A binder for this site on ribosomal RNA small subunit methyltransferase G, from Rhodospirillales, faced a mixed chemical problem. The target offered a strand edge with backbone groups available for hydrogen bonding, nonpolar side chains to cover, and charged and amide groups that would need new partners once water was displaced.

The target sequence was: MEQILSKEAFADLTDVSRETLDKLSAYVDLLIKWQRRINLVGPNTVADVWRRHLLDSAQLYSHLADPKARLLDLGSGAGFPGLVLSILGAKDVTLIESNQKKCSFLGEVIRQTGCAAQVFKGRIEDFPKKNSAAYVSARALAPLDDLLKWSYPLLAEGGTCLFLKGESFDQELTQSQKRWTMEVQIKPSLADTGKNPEGGSLNGVLLEIRKLSPSDG

The starting minibinder, 67 residues long, was: MREFETRYVTVDFADGGRQVEAKIAQARRLFPAQRRALEGIIRLIRRTAADGLTSQVYRFSVQRFKR

Structure prediction before any mutation:
């Protein structure tokens, strides 16, 4: 069977401080507790939460050249990746989430960890501050075209998208490059072991997208 | 955060494609846990070339934890 990543192994791999690890552990404990009542994450991912959610999210932190700049996390759900980034040190994270129960969960994590994240309860289209984000992040929320459509008006000049996408990322990029001009860095996920025994979608890749603009018609 | 060993390849479709595929094939041997994602990158490069979309700039990087 696949080896589960322990909290201790996560700490060894990421070299986070003990203070940061304690906050992430409180987050994991809350996630497990709330998961019994609401669907925050896929139920078959909970046993390997440190790999499937924490490590997968943490790898984005090195892409924040300016961790003080605004980050908008689209359809944040259980807070991946945005809450992890906030706990790691990102200073201006807003979690956009429309579901009331998920927003309540996000608020509880923020209270217990003391991280600087804020929750915007609403649809992505209704977020009021356009052209403001240095970073827009998302994980497996929607097809890439929809993510790009939502992200484009939110990005400040020079802004970057950071998307975690699954195994169909190549097909999605092929379709998106017909409508969007962009510079794309593709990084296989550090959470992908290549040994997933269930055959289910693992995290796949991180897409870093810069210079996003609509293609000429 | 722990220091990662990284390797970057910039993909420019004006480069003719074979150098890019050779670089990705080497990365698959060096980073076997990420083989499926690297195979997806090869598919993307081939589809983009077949579609004649030379204005796109794809880069890839591969990381592993330092031992």
């Amino acid at each position: 069977m696949e080896q589960i990543l322990s909290k201790e192994a996560f700490a060894d791999l990421t070299d986070v401080s003990r203070e940061t690890l304690d906050k992430l552990s409180a987050y994991v404990d809350l996630l497990i507790k709330w998961q019994r009542r609401i669907n925050l994450v896929g139920p078959n991912t909970v046993a390997d939460v440190w790999r499937r959610h924490l490590l997968d999210s943490a790898q984005l932190y090195s892409h924040l050249a300016d961790p003080k700049a605004r980050l908008l996390d689209l359809g944040s759900g259980a807070g991946f990746p945005g809450l992890v980034l906030s706990i790691l040190g990102a200073k201006d994270v807003t979690l956009i989430e429309s579901n009331q129960k998920k927003c309540s969960f996000l608020g509880e994590v923020i209270r217990q960890t003391g991280c600087a994240a804020q929750v915007f309860k609403g649809r992505i289209e209704d977020f009021p501050k356009k052209n403001s984000a240095a970073y827009v992040s998302a994980r497996a929320l929607a097809p890439l075209d929809d993510l790009l459509k939502w992200s484009y008006p939110l990005l400040a000049e020079g802004g970057t998208c950071l998307f975690l996408k699954g195994e169909s990322f190549d097909q999605e990029l092929t379709q998106s490059q017909k409508r969007w001009t962009m510079e794309v860095q593709i990084k296989p996920s550090l959470a992908d072991t290549g040994k997933n025994p269930e055959g289910g979608s693992l995290n796949g890749v991180l897409l870093e997208i810069r210079k996003l603009s609509p293609s000429d018609g | 955060m722990r220091e990662f060993e990284t390797r970057y390849v910039t993909v420019d479709f004006a480069d003719g494609g074979r150098q890019v595929e050779a670089k990705i094939a080497q990365a698959r041997r060096l980073f076997p846990a990420q083989r499926r994602a690297l195979e997806g990158i090869i598919r993307l490069i081939r589809r983009t070339a077949a579609d004649g979309l030379t204005s796109q700039v794809y880069r890839f990087s591969v990381q592993r934890f330092k031992r």

All structures and binding effects described here were predicted by computation, and none was measured.

In the starting model, the binder's second strand paired with the target's backbone at V184 and I186. Its second helix lay against target F169, D170, L173, T174 and Q177, and its N-terminus reached target D12 to T14. Each candidate was made from, and compared with, the best design so far, called the reference.

The first candidate carried Q56→H/Q63→L, and its predicted binding was impaired. Binder Q56, in a loop, had rested against target Q177 and hydrogen-bonded to the backbone of W180, while binder Q63, on the second strand, had hydrogen-bonded to target K187. Leucine's side chain cannot make such a bond, and histidine holds its polar atoms differently from glutamine. The candidate could not be placed reliably on the target, however, and neither edit could be singled out.

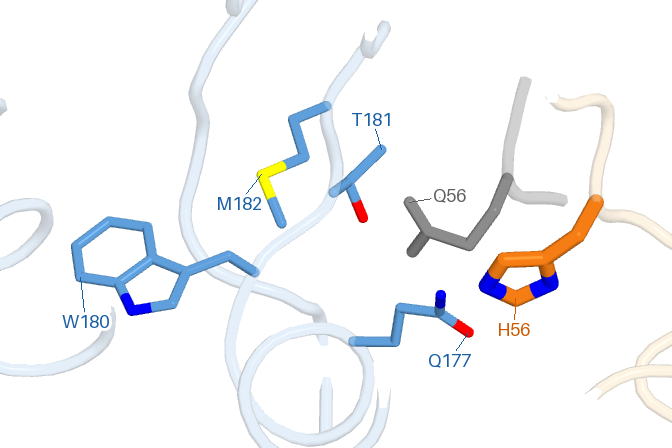
Q56→H is shown near target Q177, W180, T181 and M182, with the old side chain gray, the new one orange and target residues blue. Only one of the repeated predictions is pictured each time, with dashes for its possible hydrogen bonds; the text goes by what most predictions agree on, which may be fewer bonds.

For R43→Y/R59→I, the model returned greatly impaired binding. Binder R43, on the second helix, had formed a salt bridge with target D170, and binder R59 had lain in the paired strand against target Q185. No dependable pose emerged. Losing the charge pair was a plausible cause, though the strand edit could have contributed.

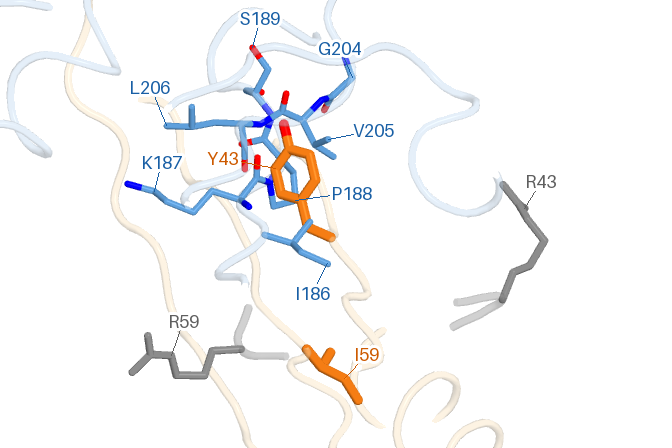
R43→Y/R59→I is overlaid on the reference pose, near target I186 to S189 and G204 to L206.

G40→Y appeared to compromise predicted binding severely. This glycine in the binder's second helix had only grazed target F169 and D170, and the tyrosine variant had no well-defined placement. Glycine can allow a helix to approach its partner closely, so there was probably too little room for an aromatic ring.

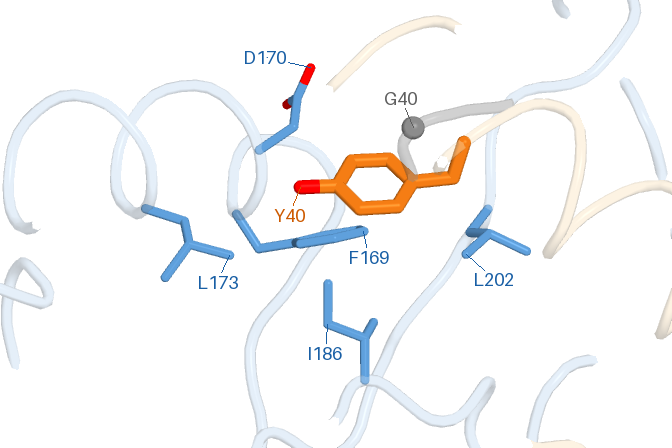
G40→Y is shown with target F169, D170, L173 and I186.

With R2→P, computed affinity was similar to that of the reference, and the edit was not kept. Binder R2 had touched target D12 and L13 and hydrogen-bonded to the backbones of D12 and T14. Proline, which has no backbone NH, simply leaned on target T14. Binder M1 moved from target T14 to Y61, and binder F60 lost contact with target I186. The arginine's hydrogen bonds thus seemed dispensable, or were offset by the rearrangement.

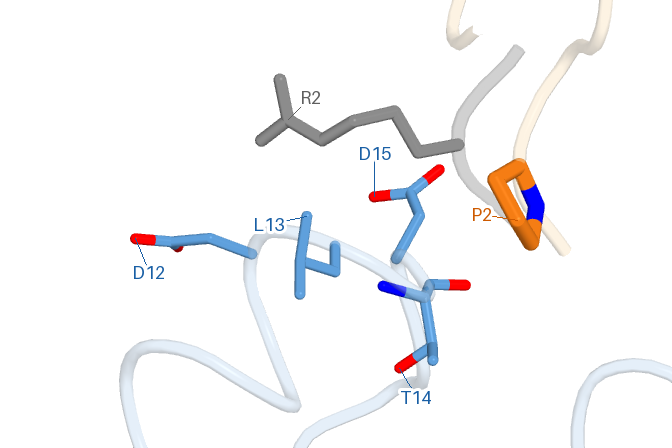
R2→P is shown beside target D12 to D15.

Modelled binding under L44→F/Q56→L was badly impaired. Binder L44, on the second helix, had sat against target D170 and L173, where phenylalanine may have been too bulky. Leucine at binder position 56 could not reproduce glutamine's hydrogen bond to the backbone of target W180. Without a trustworthy pose, both explanations remained open.

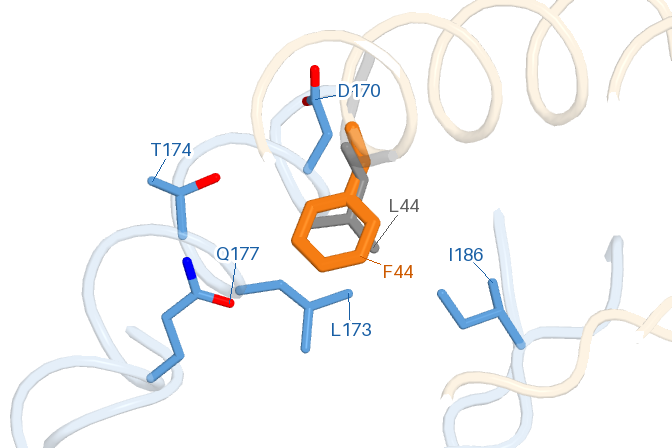
L44→F is shown among target D170, L173, T174 and Q177.

The prediction for R2→V/R43→Y was much weaker binding. The edits removed the binder's arginines beside target D12 and D170, and no reliable complex resulted. Since proline had been tolerated at binder position 2, suspicion fell more on the lost salt bridge at position 43, although valine was not tested alone.

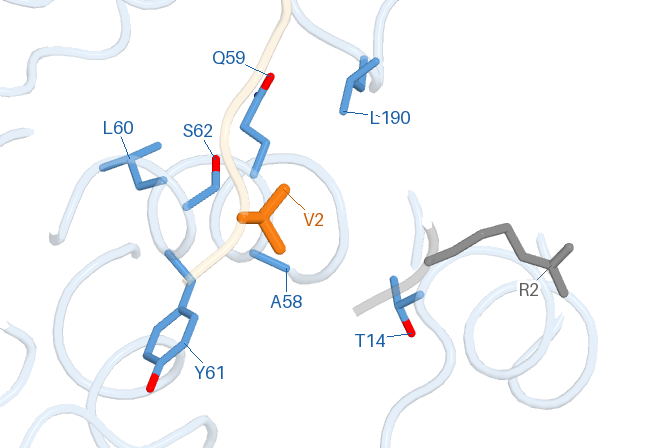
R2→V is overlaid on the reference pose, near target T14, A58 to S62 and L190.

In the calculations, R43→T/S61→N appeared to weaken binding sharply. Threonine is short and uncharged, so it could not replace the salt bridge to target D170. Binder S61, on the second strand, had hydrogen-bonded to target Q185 and paired with the backbone of I186, and the longer asparagine may have fitted that spacing poorly. The candidate's placement was uncertain, and the two effects could not be separated.

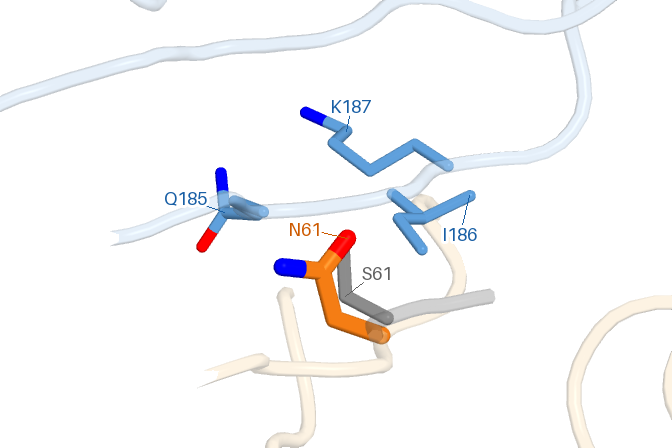
S61→N is shown opposite target Q185, I186 and K187.

Candidate F4→L/R59→T had higher predicted affinity and became the reference. On the binder's first strand, L4 kept phenylalanine's contact with target L190 and added S62. Binder T59 preserved the backbone pairing with target V184 and I186 while removing a positive charge that had sat close to target R210. Relief of that repulsion, together with threonine's preference for strands, could explain the gain, but neither edit was isolated. Elsewhere, binder M1 gained contacts with target V16, Y61 and L88, binder R2 stopped touching target L13, and binder Q63 lost its hydrogen bond to target K187.

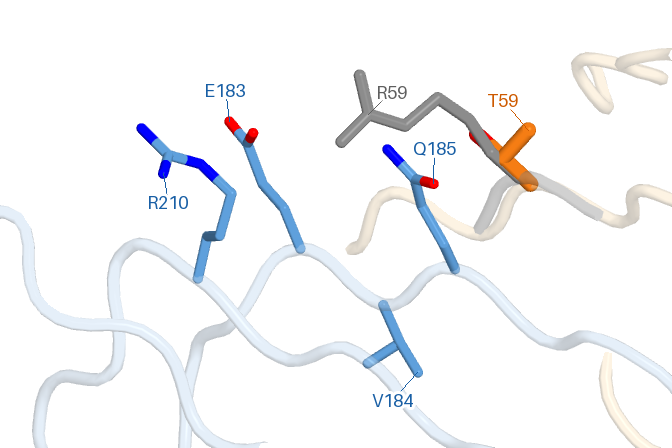
R59→T is shown with target E183, V184, Q185 and R210.

Binding under F60→R was predicted to be heavily impaired. From the second strand, binder F60 had covered target I186 and P188, both nonpolar. The arginine variant yielded no credible pose, probably because burying a charge against that surface costs hydration and offers no partner in return.

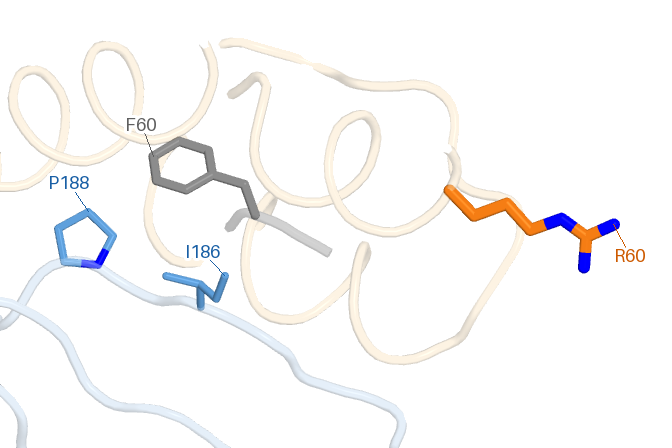
F60→R is overlaid on the reference pose, beside target I186 and P188.

For L4→E/I41→G, the model gave far poorer binding. Binder L4 had touched target S62 and L190, and binder I41, on the second helix, had touched target I186. Glutamate brought charge to a partly nonpolar spot, while glycine removed a packing side chain and tends to loosen helices. Either could have been responsible, and the complex was too uncertain to show which.

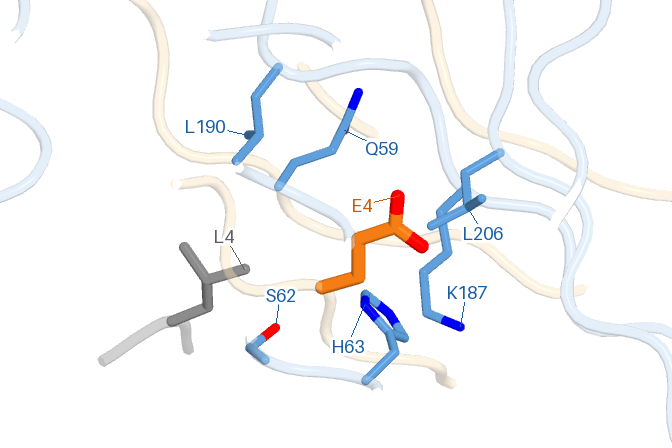
L4→E is overlaid on the reference pose, near target Q59, S62, H63 and L190.

G40→A appeared neutral for computed binding and was not carried forward. The added methyl group turned the binder's glancing approach to target F169 and D170 into proper contact, with no evident benefit. Read alongside the tyrosine result, this suggested room for a small side chain only.

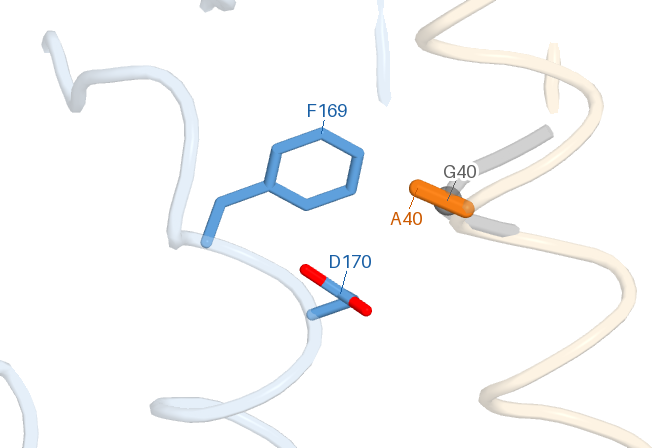
G40→A is shown against target F169 and D170.

With I41→F/I45→V, predicted affinity was far higher, and this candidate became the reference. Both edits lay in the binder's second helix. F41 touched target I186 as isoleucine had, and position 45 made no persistent target contact before or after. Binder S55 gained contact with target T181, and binder S61 and Q63 hydrogen-bonded to target Q185 and K187, respectively, while binder M1 left target V16, Y61 and L88. Contacts at the edited positions did not explain so large a gain. One possibility was that the two edits together reseated the helix against the binder's own strand.

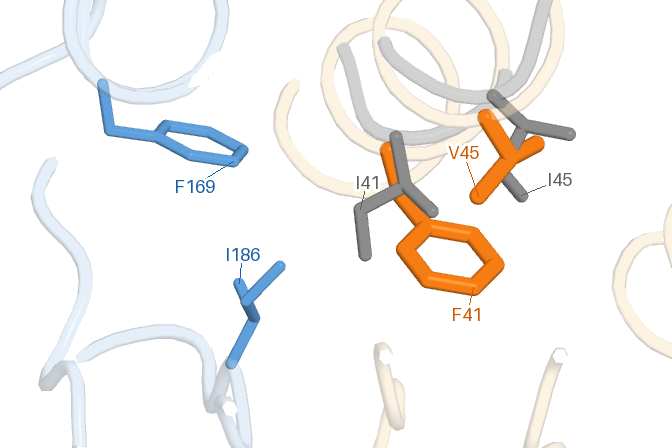
I41→F/I45→V is shown with target F169 and I186.

Modelled binding under L53→T was improved, and the edit joined the reference. Leucine in this binder loop had rested on target Q177, whereas threonine made no lasting target contact. Farther away, binder M1 regained target L88, binder R2 hydrogen-bonded to the backbones of target D12 and L13, and binder Q63 again lost its bond to target K187. A small polar residue may have suited the loop better, but the local contacts gave no clear reason.

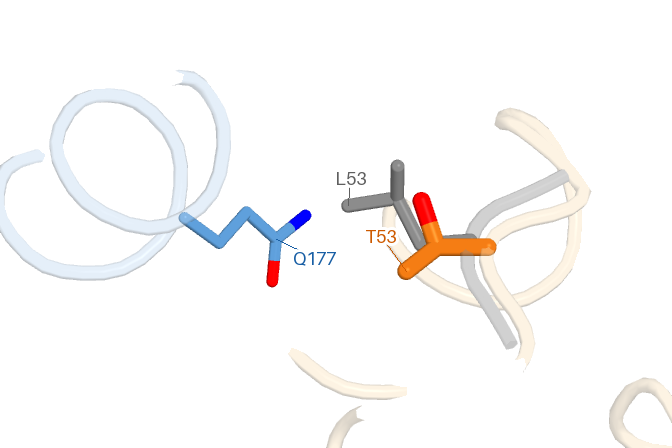
L53→T is shown near target Q177.

The prediction for V57→L/F60→L was greatly reduced binding. On the binder's second strand, L57 kept valine's backbone bonds to target M182 and V184 and its contact with E183. Binder L60 still touched target I186 but no longer reached P188. Binder M1 lost target A58 and L88, and binder R2 lost its bond to target L13, although binder S61 gained packing against target Q185 and binder Q63 recovered its bond to target K187. Poorer coverage of the nonpolar patch was a reasonable inference, but leucine also favors strands less than valine does, so either edit might have mattered.

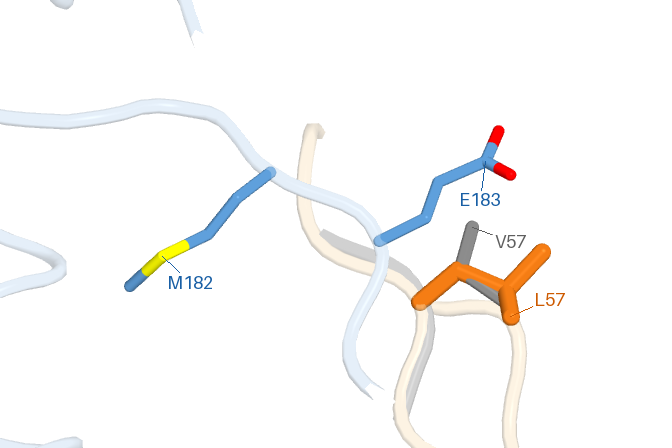
V57→L is shown beside target M182 and E183.

V57→W appeared to damage computed binding severely. Binder V57 had paired with the backbones of target M182 and V184, its side chain against E183, and the tryptophan variant could not be positioned with confidence. The large indole may have crowded this end of the paired strands.

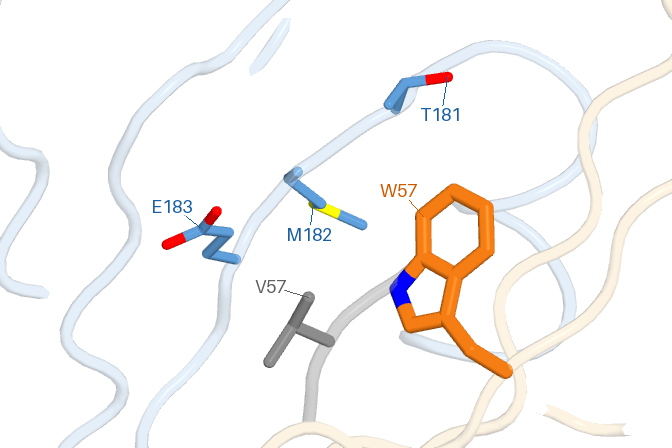
V57→W is overlaid on the reference pose, near target T181, M182 and E183.

Candidate R2→F had far lower predicted affinity than the reference. Binder R2 had hydrogen-bonded to the backbones of target D12, L13 and T14 and lain against T14 and D15, while the variant gave no reliable pose. Because proline had been tolerated in an earlier reference, losing arginine was an incomplete explanation. A bulky aromatic ring may have been hard to accommodate here.

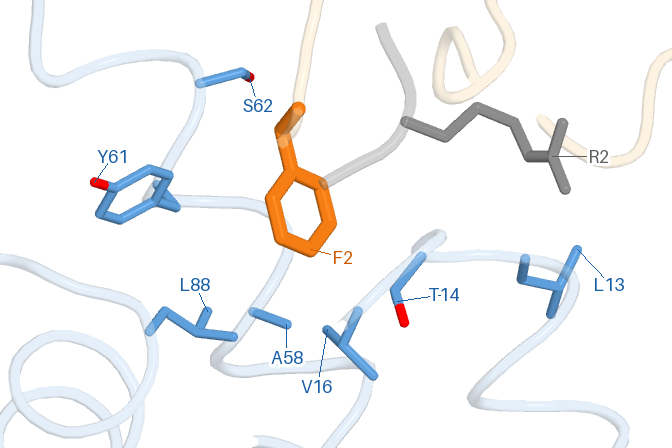
R2→F is shown among target L13, T14, V16, A58, Y61 and L88.

The best design overall carried F4→L/I41→F/I45→V/L53→T/R59→T and was predicted to bind far better than the start, with a confidently modelled interface. Its sequence was: MRELETRYVTVDFADGGRQVEAKIAQARRLFPAQRRALEGFIRLVRRTAADGTTSQVYTFSVQRFKR

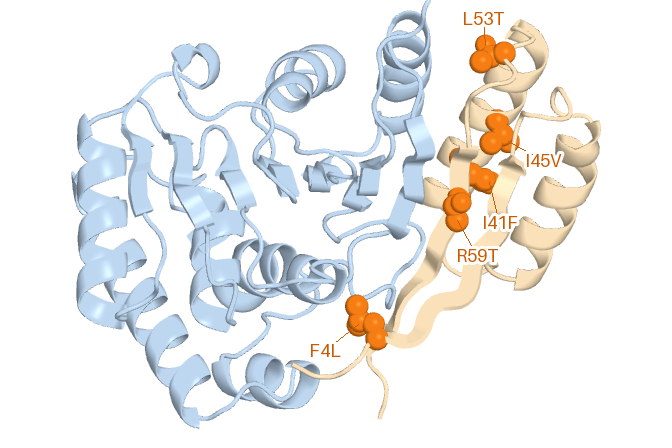
The whole final complex is shown with the target pale blue, the binder pale orange and the side chains that differ from the start as orange spheres.

Taken together, the predictions favored a binder whose positions 57, 59 and 61 paired with the backbone of target M182, V184 and I186, using compact side chains such as valine, threonine and serine, with no positive charge near target R210. They favored nonpolar cover beside that strand, with binder F60 over target I186 and P188, binder F41 (tested only alongside V45) on target I186, and binder L4 and F65 on target L190. Among the polar contacts, they favored keeping binder R43 opposite target D170 and binder Q56 at the backbone of target W180, although neither was edited alone. Threonine was preferred to leucine at binder position 53, and glycine or alanine suited position 40. The clearest things to avoid, each predicted from a single edit, were arginine at binder position 60 and large aromatic side chains at binder positions 2, 40 and 57.